# Side-chain swaps in a minibinder against ribonuclease VapC

The target is the bacterial ribonuclease VapC.

Target sequence: MKLLDTNVLSALMRREPDARVVAWLDAQEPETVWTTTITVFEARYGLALLSEGRRRQALLASLEALLEDDLRWRVLPLDARAATLAAELAARRRRQGRPVDLRDTLIAGIALAHRATIVTRNRRHFADLEVDVVNPWAAD

Starting binder sequence: MSEEEELEEELEEIEEEIEEMLEESGGDMDEEDAYYVLRFWYGDEMAELAIAIFREVKEERRRRRR

Here is the predicted structure of the unmutated complex.
Amino acid sequence: MKLLDTNVLSALMRREPDARVVAWLDAQEPETVWTTTITVFEARYGLALLSEGRRRQALLASLEALLEDDLRWRVLPLDARAATLAAELAARRRRQGRPVDLRDTLIAGIALAHRATIVTRNRRHFADLEVDVVNPWAAD
Amino acid sequence: MSEEEELEEELEEIEEEIEEMLEESGGDMDEEDAYYVLRFWYGDEMAELAIAIFREVKEERRRRRR
Repeated sequence: MKLLDTNVLSALMRREPDARVVAWLDAQEPETVWTTTITVFEARYGLALLSEGRRRQALLASLEALLEDDLRWRVLPLDARAATLAAELAARRRRQGRPVDLRDTLIAGIALAHRATIVTRNRRHFADLEVDVVNPWAAD
Repeated sequence: MSEEEELEEELEEIEEEIEEMLEESGGDMDEEDAYYVLRFWYGDEMAELAIAIFREVKEERRRRRR
């Protein structure tokens, strides 16, 4: 189980998607690729803040196609267990003097609850976790 | 491609996105709204850098309207 974070999903939504991210996605078994309700929120919110127009409409259509066609609505929610693990992580990071980004912390909680791999451009944001972290731009 | 070349390409994409956002909003887009749009596309680290570019482009457009 692999969770796409927001920057990976956004790279796939572009008119010309990032070739490295597309190649990584194509190499995966489709059923293993998921995202989270946190990422869905960020995508919908970001697009809602754009001015109404043809570009916003095209981007909304791209998001819907990605969620329906590529992911088949494999979206993990922030449930009670994930929220508990996210809260414990957030408290630990605060005691260590690290910045606490709520959205990244919530995604991490979902990943911990499912022992899922996090797929992200920003490996450093998740380096303190006991789950695998993959950067599709850096291809291992 | 070097990390420096990748960064330059991403900054060019960011400038294009900022220009389009300001064009579509008539120059009136709020900085906080712009931050969340830029964060969605480029992540939080790049969005923090991009906000400086947003401020400059918005200020430049305001000066032209005089």

Every structure and every effect on binding described here is computed, not measured.

## Trial 1

The binder first receives Glu17Leu + Phe40Val. Its Glu17 forms a salt bridge with target Arg55, while its Phe40 nestles among target Thr6, Leu9, Ser10, Met13 and Ala43. The predicted hold on the target becomes looser.

Leu17 rests against Arg55 without the charge pairing, and Val40 keeps only a backbone hydrogen bond to Ser10. Lost aromatic packing is a plausible cause. The starting design remains the reference, the best so far, on which trials build until one improves on it.

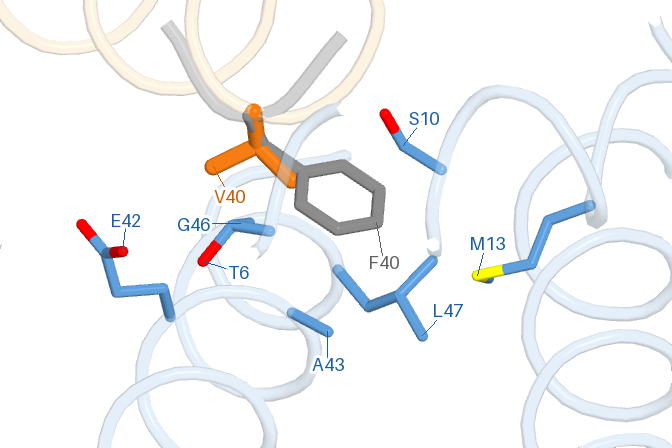
Phe40Val, old side chain gray and new orange, with target residues in blue, including Thr6, Ser10, Met13 and Ala43. Dashes in these pictures mark polar contacts in a single prediction; the text goes by what most predictions agree on, which may be fewer bonds.

## Trial 2

Ile14Val + Gly27Asp alters binder positions in the first helix and a loop, neither in steady contact with VapC. The pair keeps predicted affinity about unchanged. The new residues also make no lasting contact, which probably explains the result, and neither is kept.

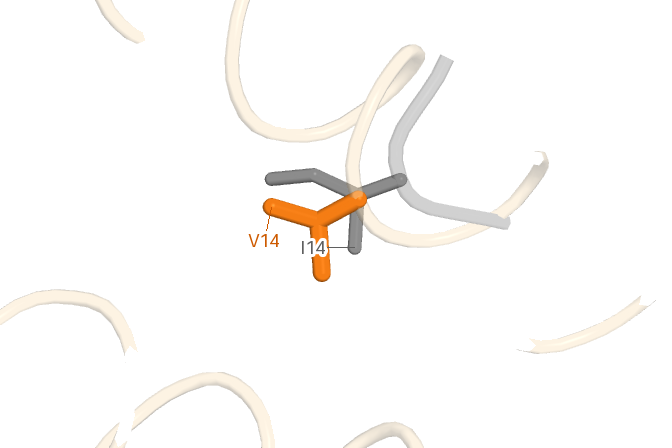
Ile14Val, with no target residue near enough to draw.

## Trial 3

Glu17Phe + Tyr36Glu replaces an acid paired with target Arg55 and a second-helix ring lying on target Tyr45 and Leu49. These swaps weaken the modelled interaction. Both new residues touch the same partners, but the binder loses salt bridges, including those from positions 17 and 24 to Arg55. A carboxylate may also suit the nonpolar Leu49 poorly.

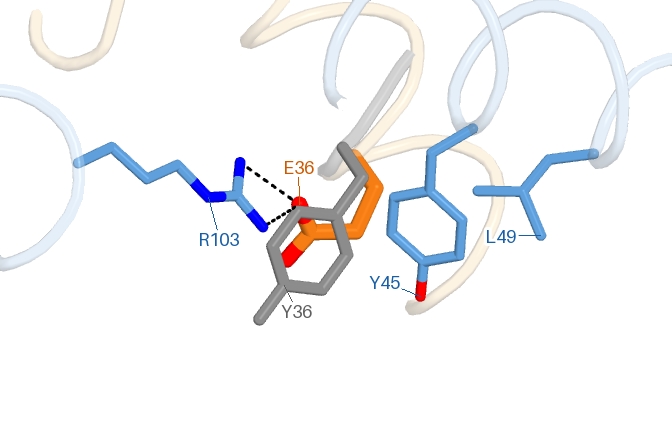
Tyr36Glu with target Tyr45, Leu49 and Arg103.

## Trial 4

In Glu24Asp + Tyr42Phe, the outgoing glutamate pairs with target Arg55 and the tyrosine grazes target Arg14. The predicted hold becomes tighter, making this design the reference.

Binder Phe42 now lies against Arg14, while Asp24 only brushes target Ser51 and Arg55. Binder Glu9 and Glu13 gain salt bridges to target Arg20 and Arg121, respectively. Better ring packing may contribute, although neither swap is tested alone.

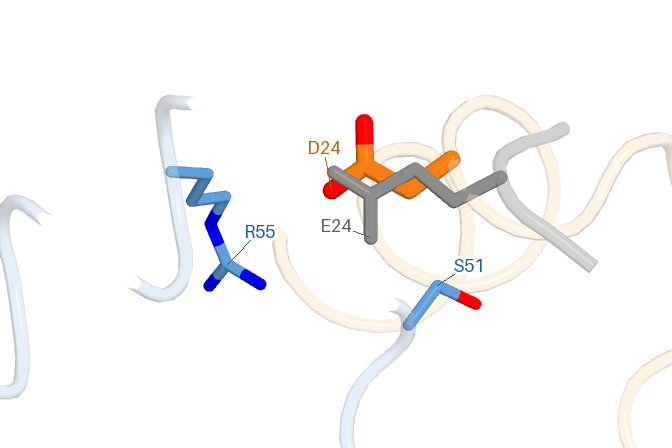
Glu24Asp with target Ser51 and Arg55.

## Trial 5

Met29Ile + Glu45Asp changes a loop methionine that skims target Leu49 and a third-helix glutamate bonded to target Arg124 and His125. The pair lowers predicted affinity. Both replacements preserve these contacts, so the contacts leave the decline unexplained.

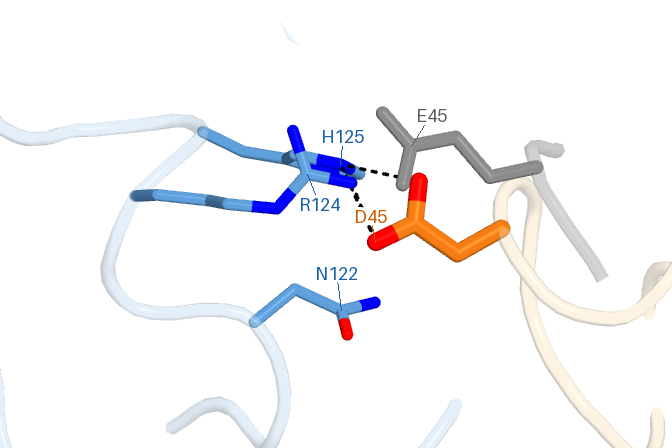
Glu45Asp with target Asn122, Arg124 and His125.

## Trial 6

Glu17Leu + Phe42Trp replaces an acid bridging to target Arg55 and the ring on target Arg14. Together they greatly weaken the modelled interaction.

Both new side chains pack against the same arginines, but position 17 loses its salt bridge and other first-helix charge pairs rearrange. The missing charge or the bulkier ring could be responsible.

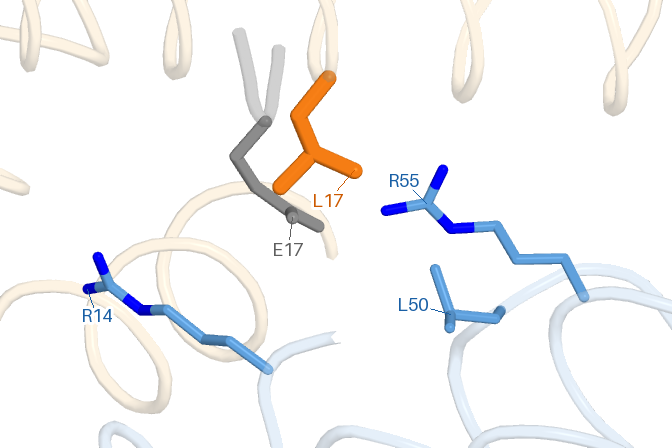
Glu17Leu with target Arg14, Leu50 and Arg55.

## Trial 7

Tyr36Phe + Trp41Leu alters two second-helix aromatics: the tyrosine on target Tyr45 and Leu49, and the tryptophan on target Ser10, Arg14 and Leu59. The predicted hold tightens, and both swaps enter the reference.

The binder shifts, and its Phe36 additionally reaches target Glu42 and Gly46, while its Leu41 retains only the backbone hydrogen bond to Ser10. First-helix salt bridges are redistributed, with new ones to target Arg14 and Arg15. Shedding a hydroxyl and a large ring may let the helices settle more favorably.

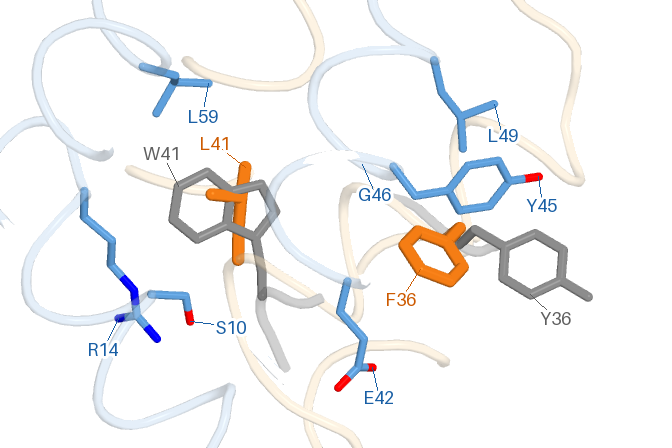
Tyr36Phe + Trp41Leu with target residues including Ser10, Tyr45, Gly46, Leu49 and Leu59.

## Trial 8

Leu41Val + Glu45Asp shortens a leucine that shares a backbone hydrogen bond with target Ser10 and a glutamate now lacking a steady partner. The pair sharply lowers predicted affinity.

No reliable binding arrangement emerges, so new contacts cannot be assigned. Valine and aspartate both favor helices less than the residues they replace, which might unsettle the binder.

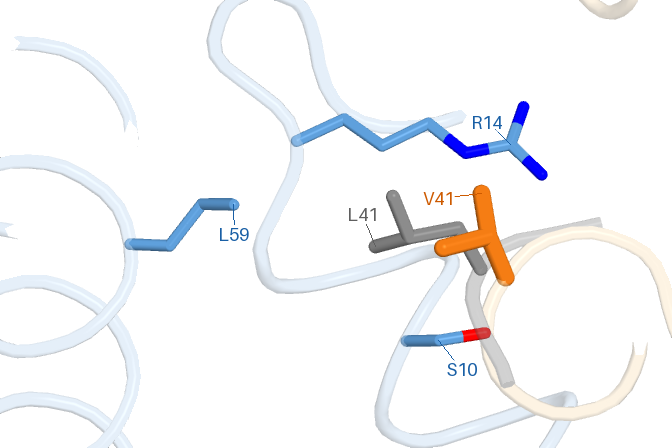
Leu41Val with target Ser10, Arg14 and Leu59.

## Trial 9

Glu13Arg + Glu45Tyr removes two binder acids, the first paired with target Arg14 and the second without steady contact. The swaps weaken the modelled interaction. Binder Arg13 now places a positive charge beside Arg14, while Tyr45 finds no partner, making repulsion the likelier explanation.

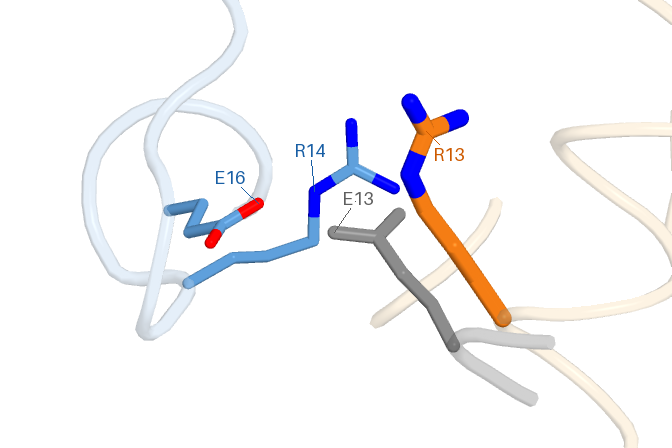
Glu13Arg with the target's Arg14 and Glu16.

## Trial 10

Phe42Leu + Gly43Gln changes the ring on target Arg14 and the adjoining loop glycine, which just reaches target Asn7. The predicted hold becomes far looser.

Binder Leu42 makes only glancing contact with Asn7 and Arg14, and Gln43 leans on target Arg121. The cost may lie in lost ring packing, or in a turn that needs glycine's flexibility.

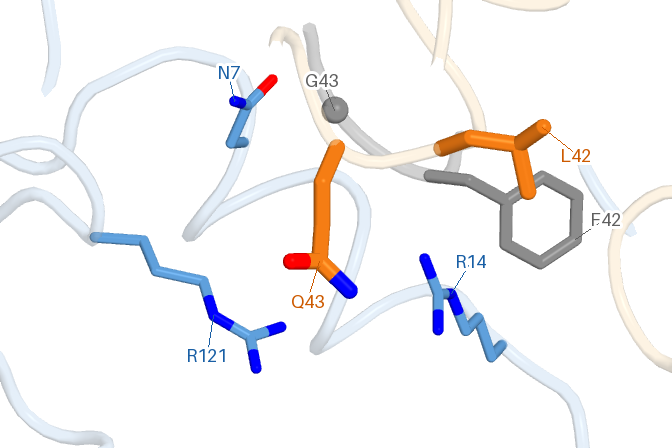
Phe42Leu + Gly43Gln with target Asn7, Arg14 and Arg121.

## Trial 11

Phe36Leu + Gly43Met replaces the ring covering target Glu42, Tyr45, Gly46 and Leu49, along with the glycine near target Asn7. The pair greatly lowers predicted affinity.

Binder Leu36 keeps only Tyr45 and Leu49, while Met43 meets target Arg121. Reduced coverage may matter, and a second large loss involving Gly43 suggests, without isolating it, that the glycine matters too.

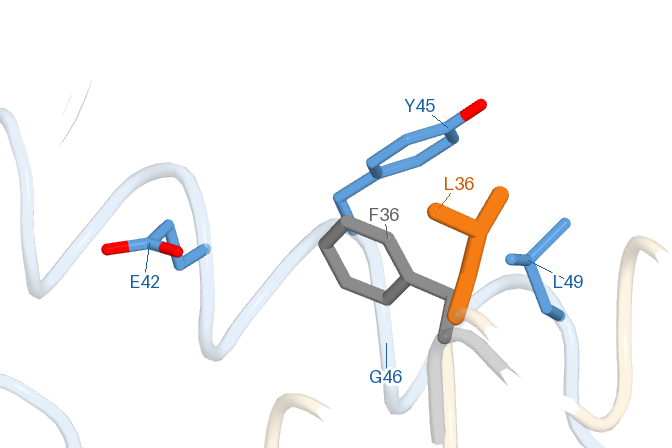
Phe36Leu with target Glu42, Tyr45, Gly46 and Leu49.

## Trial 12

In Glu16Lys + Asp33Glu, the original glutamate pairs with target Arg15 and the aspartate rests on target Leu49. The swaps weaken the modelled interaction. Binder Glu33 maintains the Leu49 contact, whereas Lys16 scarcely reaches Arg15, so the lost salt bridge is the probable cause.

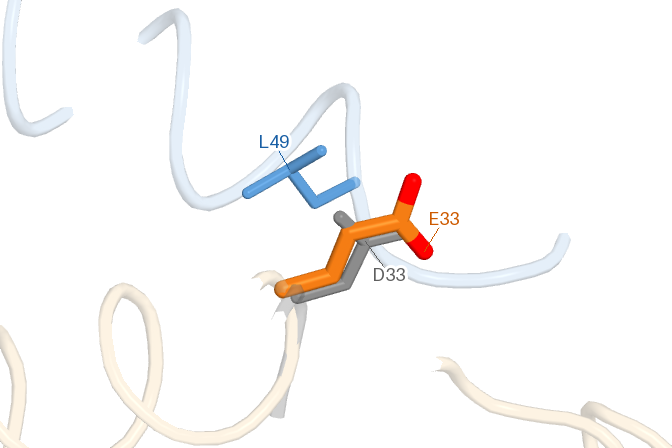
Asp33Glu with target Leu49.

## Trial 13

Glu17Met + Glu20Asp alters two binder glutamates lying against target Arg55, the first forming a salt bridge with it and the second with target Arg15. The predicted hold becomes tighter, and this design is the new reference.

Binder Met17 contacts target Leu50, Arg55 and Leu59, Asp20 takes over the Arg55 salt bridge, and binder Leu41 reaches Leu59. The pair appears to add hydrophobic packing while keeping Arg55 paired. Leucine and phenylalanine at position 17, tried in earlier backgrounds, reach only the arginine.

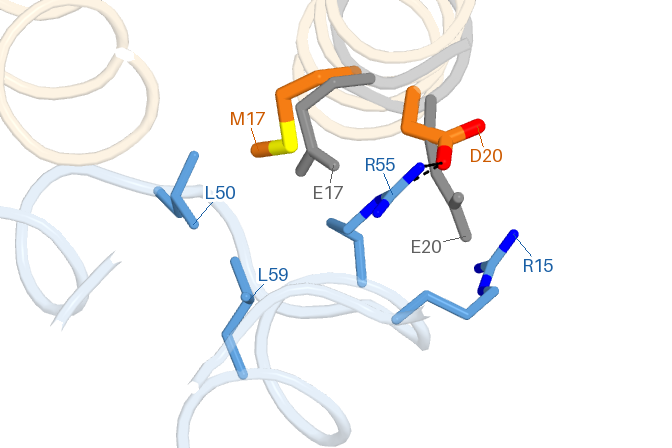
Glu17Met + Glu20Asp with target Arg15, Leu50, Arg55 and Leu59.

## Trial 14

Glu13Met + Asp24Tyr replaces an acid paired with target Arg14 and another that skirts target Ser51 through Arg55. The swaps severely weaken the modelled interaction.

Binder Met13 has no steady partner, while Tyr24 gains packing and a backbone hydrogen bond at Ser51. Binder Glu16 loses target Arg15, and Met17 loses target Leu59. Both lost charge pairing and crowding at position 24 are plausible causes.

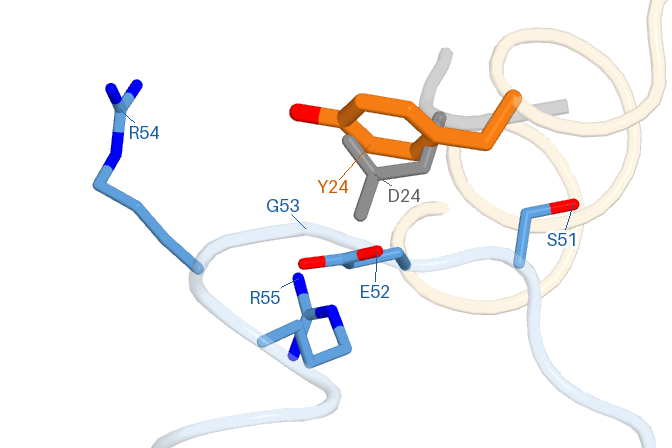
Asp24Tyr with target Ser51 through Arg55.

## Trial 15

Glu13Arg + Phe40Tyr changes the same partner of target Arg14 and the ring enclosed by target Thr6, Ser10, Met13, Glu42 and Ala43. The pair steeply lowers predicted affinity.

The binder can no longer be placed with confidence. Glu13Arg accompanies a milder loss in trial 9, which suggests that the pocket also tolerates the added hydroxyl poorly, although the backgrounds differ.

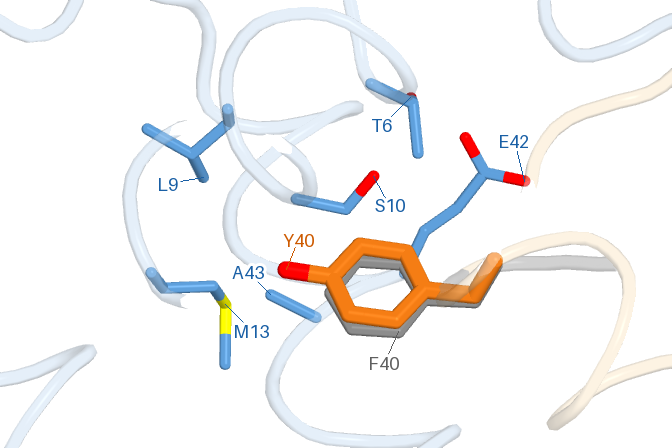
Phe40Tyr with target Thr6, Leu9, Ser10, Met13, Glu42 and Ala43.

## Trial 16

Glu16Lys + Asp24His replaces the binder's partner for target Arg15 and the aspartate lightly touching target Ser51 through Arg55. The predicted hold becomes much looser.

Binder Lys16 merely grazes Arg55, and His24 forms a backbone hydrogen bond with Ser51. As with Tyr24, binder Met17 loses target Leu59, so a ring at position 24 may displace the first helix, compounding the lost salt bridge.

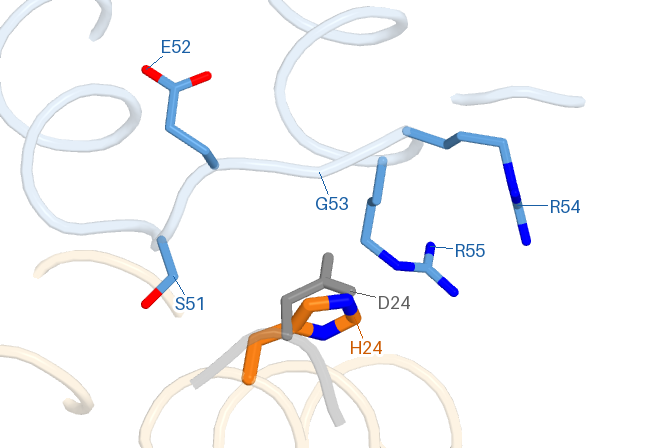
Asp24His with target Ser51 through Arg55.

## What the predictions favor

The best design comes from trial 13 and is predicted to bind far better than the start. It carries Glu17Met + Glu20Asp + Glu24Asp + Tyr36Phe + Trp41Leu + Tyr42Phe.

Final binder sequence: MSEEEELEEELEEIEEMIEDMLEDSGGDMDEEDAYFVLRFLFGDEMAELAIAIFREVKEERRRRRR

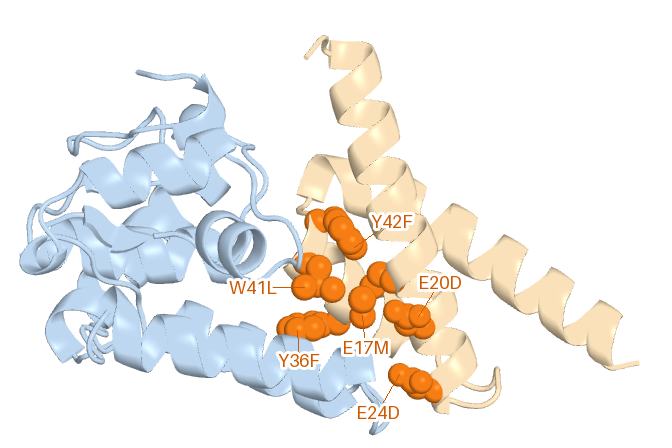
The final complex, with the target pale blue, the binder pale orange and side chains that differ from the start as orange spheres.

Because the swaps come in pairs, individual preferences remain inferences. The predictions favor a hydrophobic second helix with three phenylalanines: Phe36 over target Tyr45, Gly46 and Leu49, Phe40 in the pocket around target Ser10, Met13 and Ala43, and Phe42 against target Arg14. Binder Met17, Val37 and Leu41 extend this surface across target Leu50 and Leu59.

Around that core, they favor acids facing the target's arginines, notably binder Glu13, Glu16 and Asp20 opposite Arg14, Arg15 and Arg55, respectively. A short aspartate at binder position 24 and glycine at 43 also appear preferable. They disfavor positive charge at binder positions 13 and 16, rings at 24, non-aromatic residues at 36, 40 and 42, and possibly tyrosine at 40, valine at 41 and tryptophan at 42.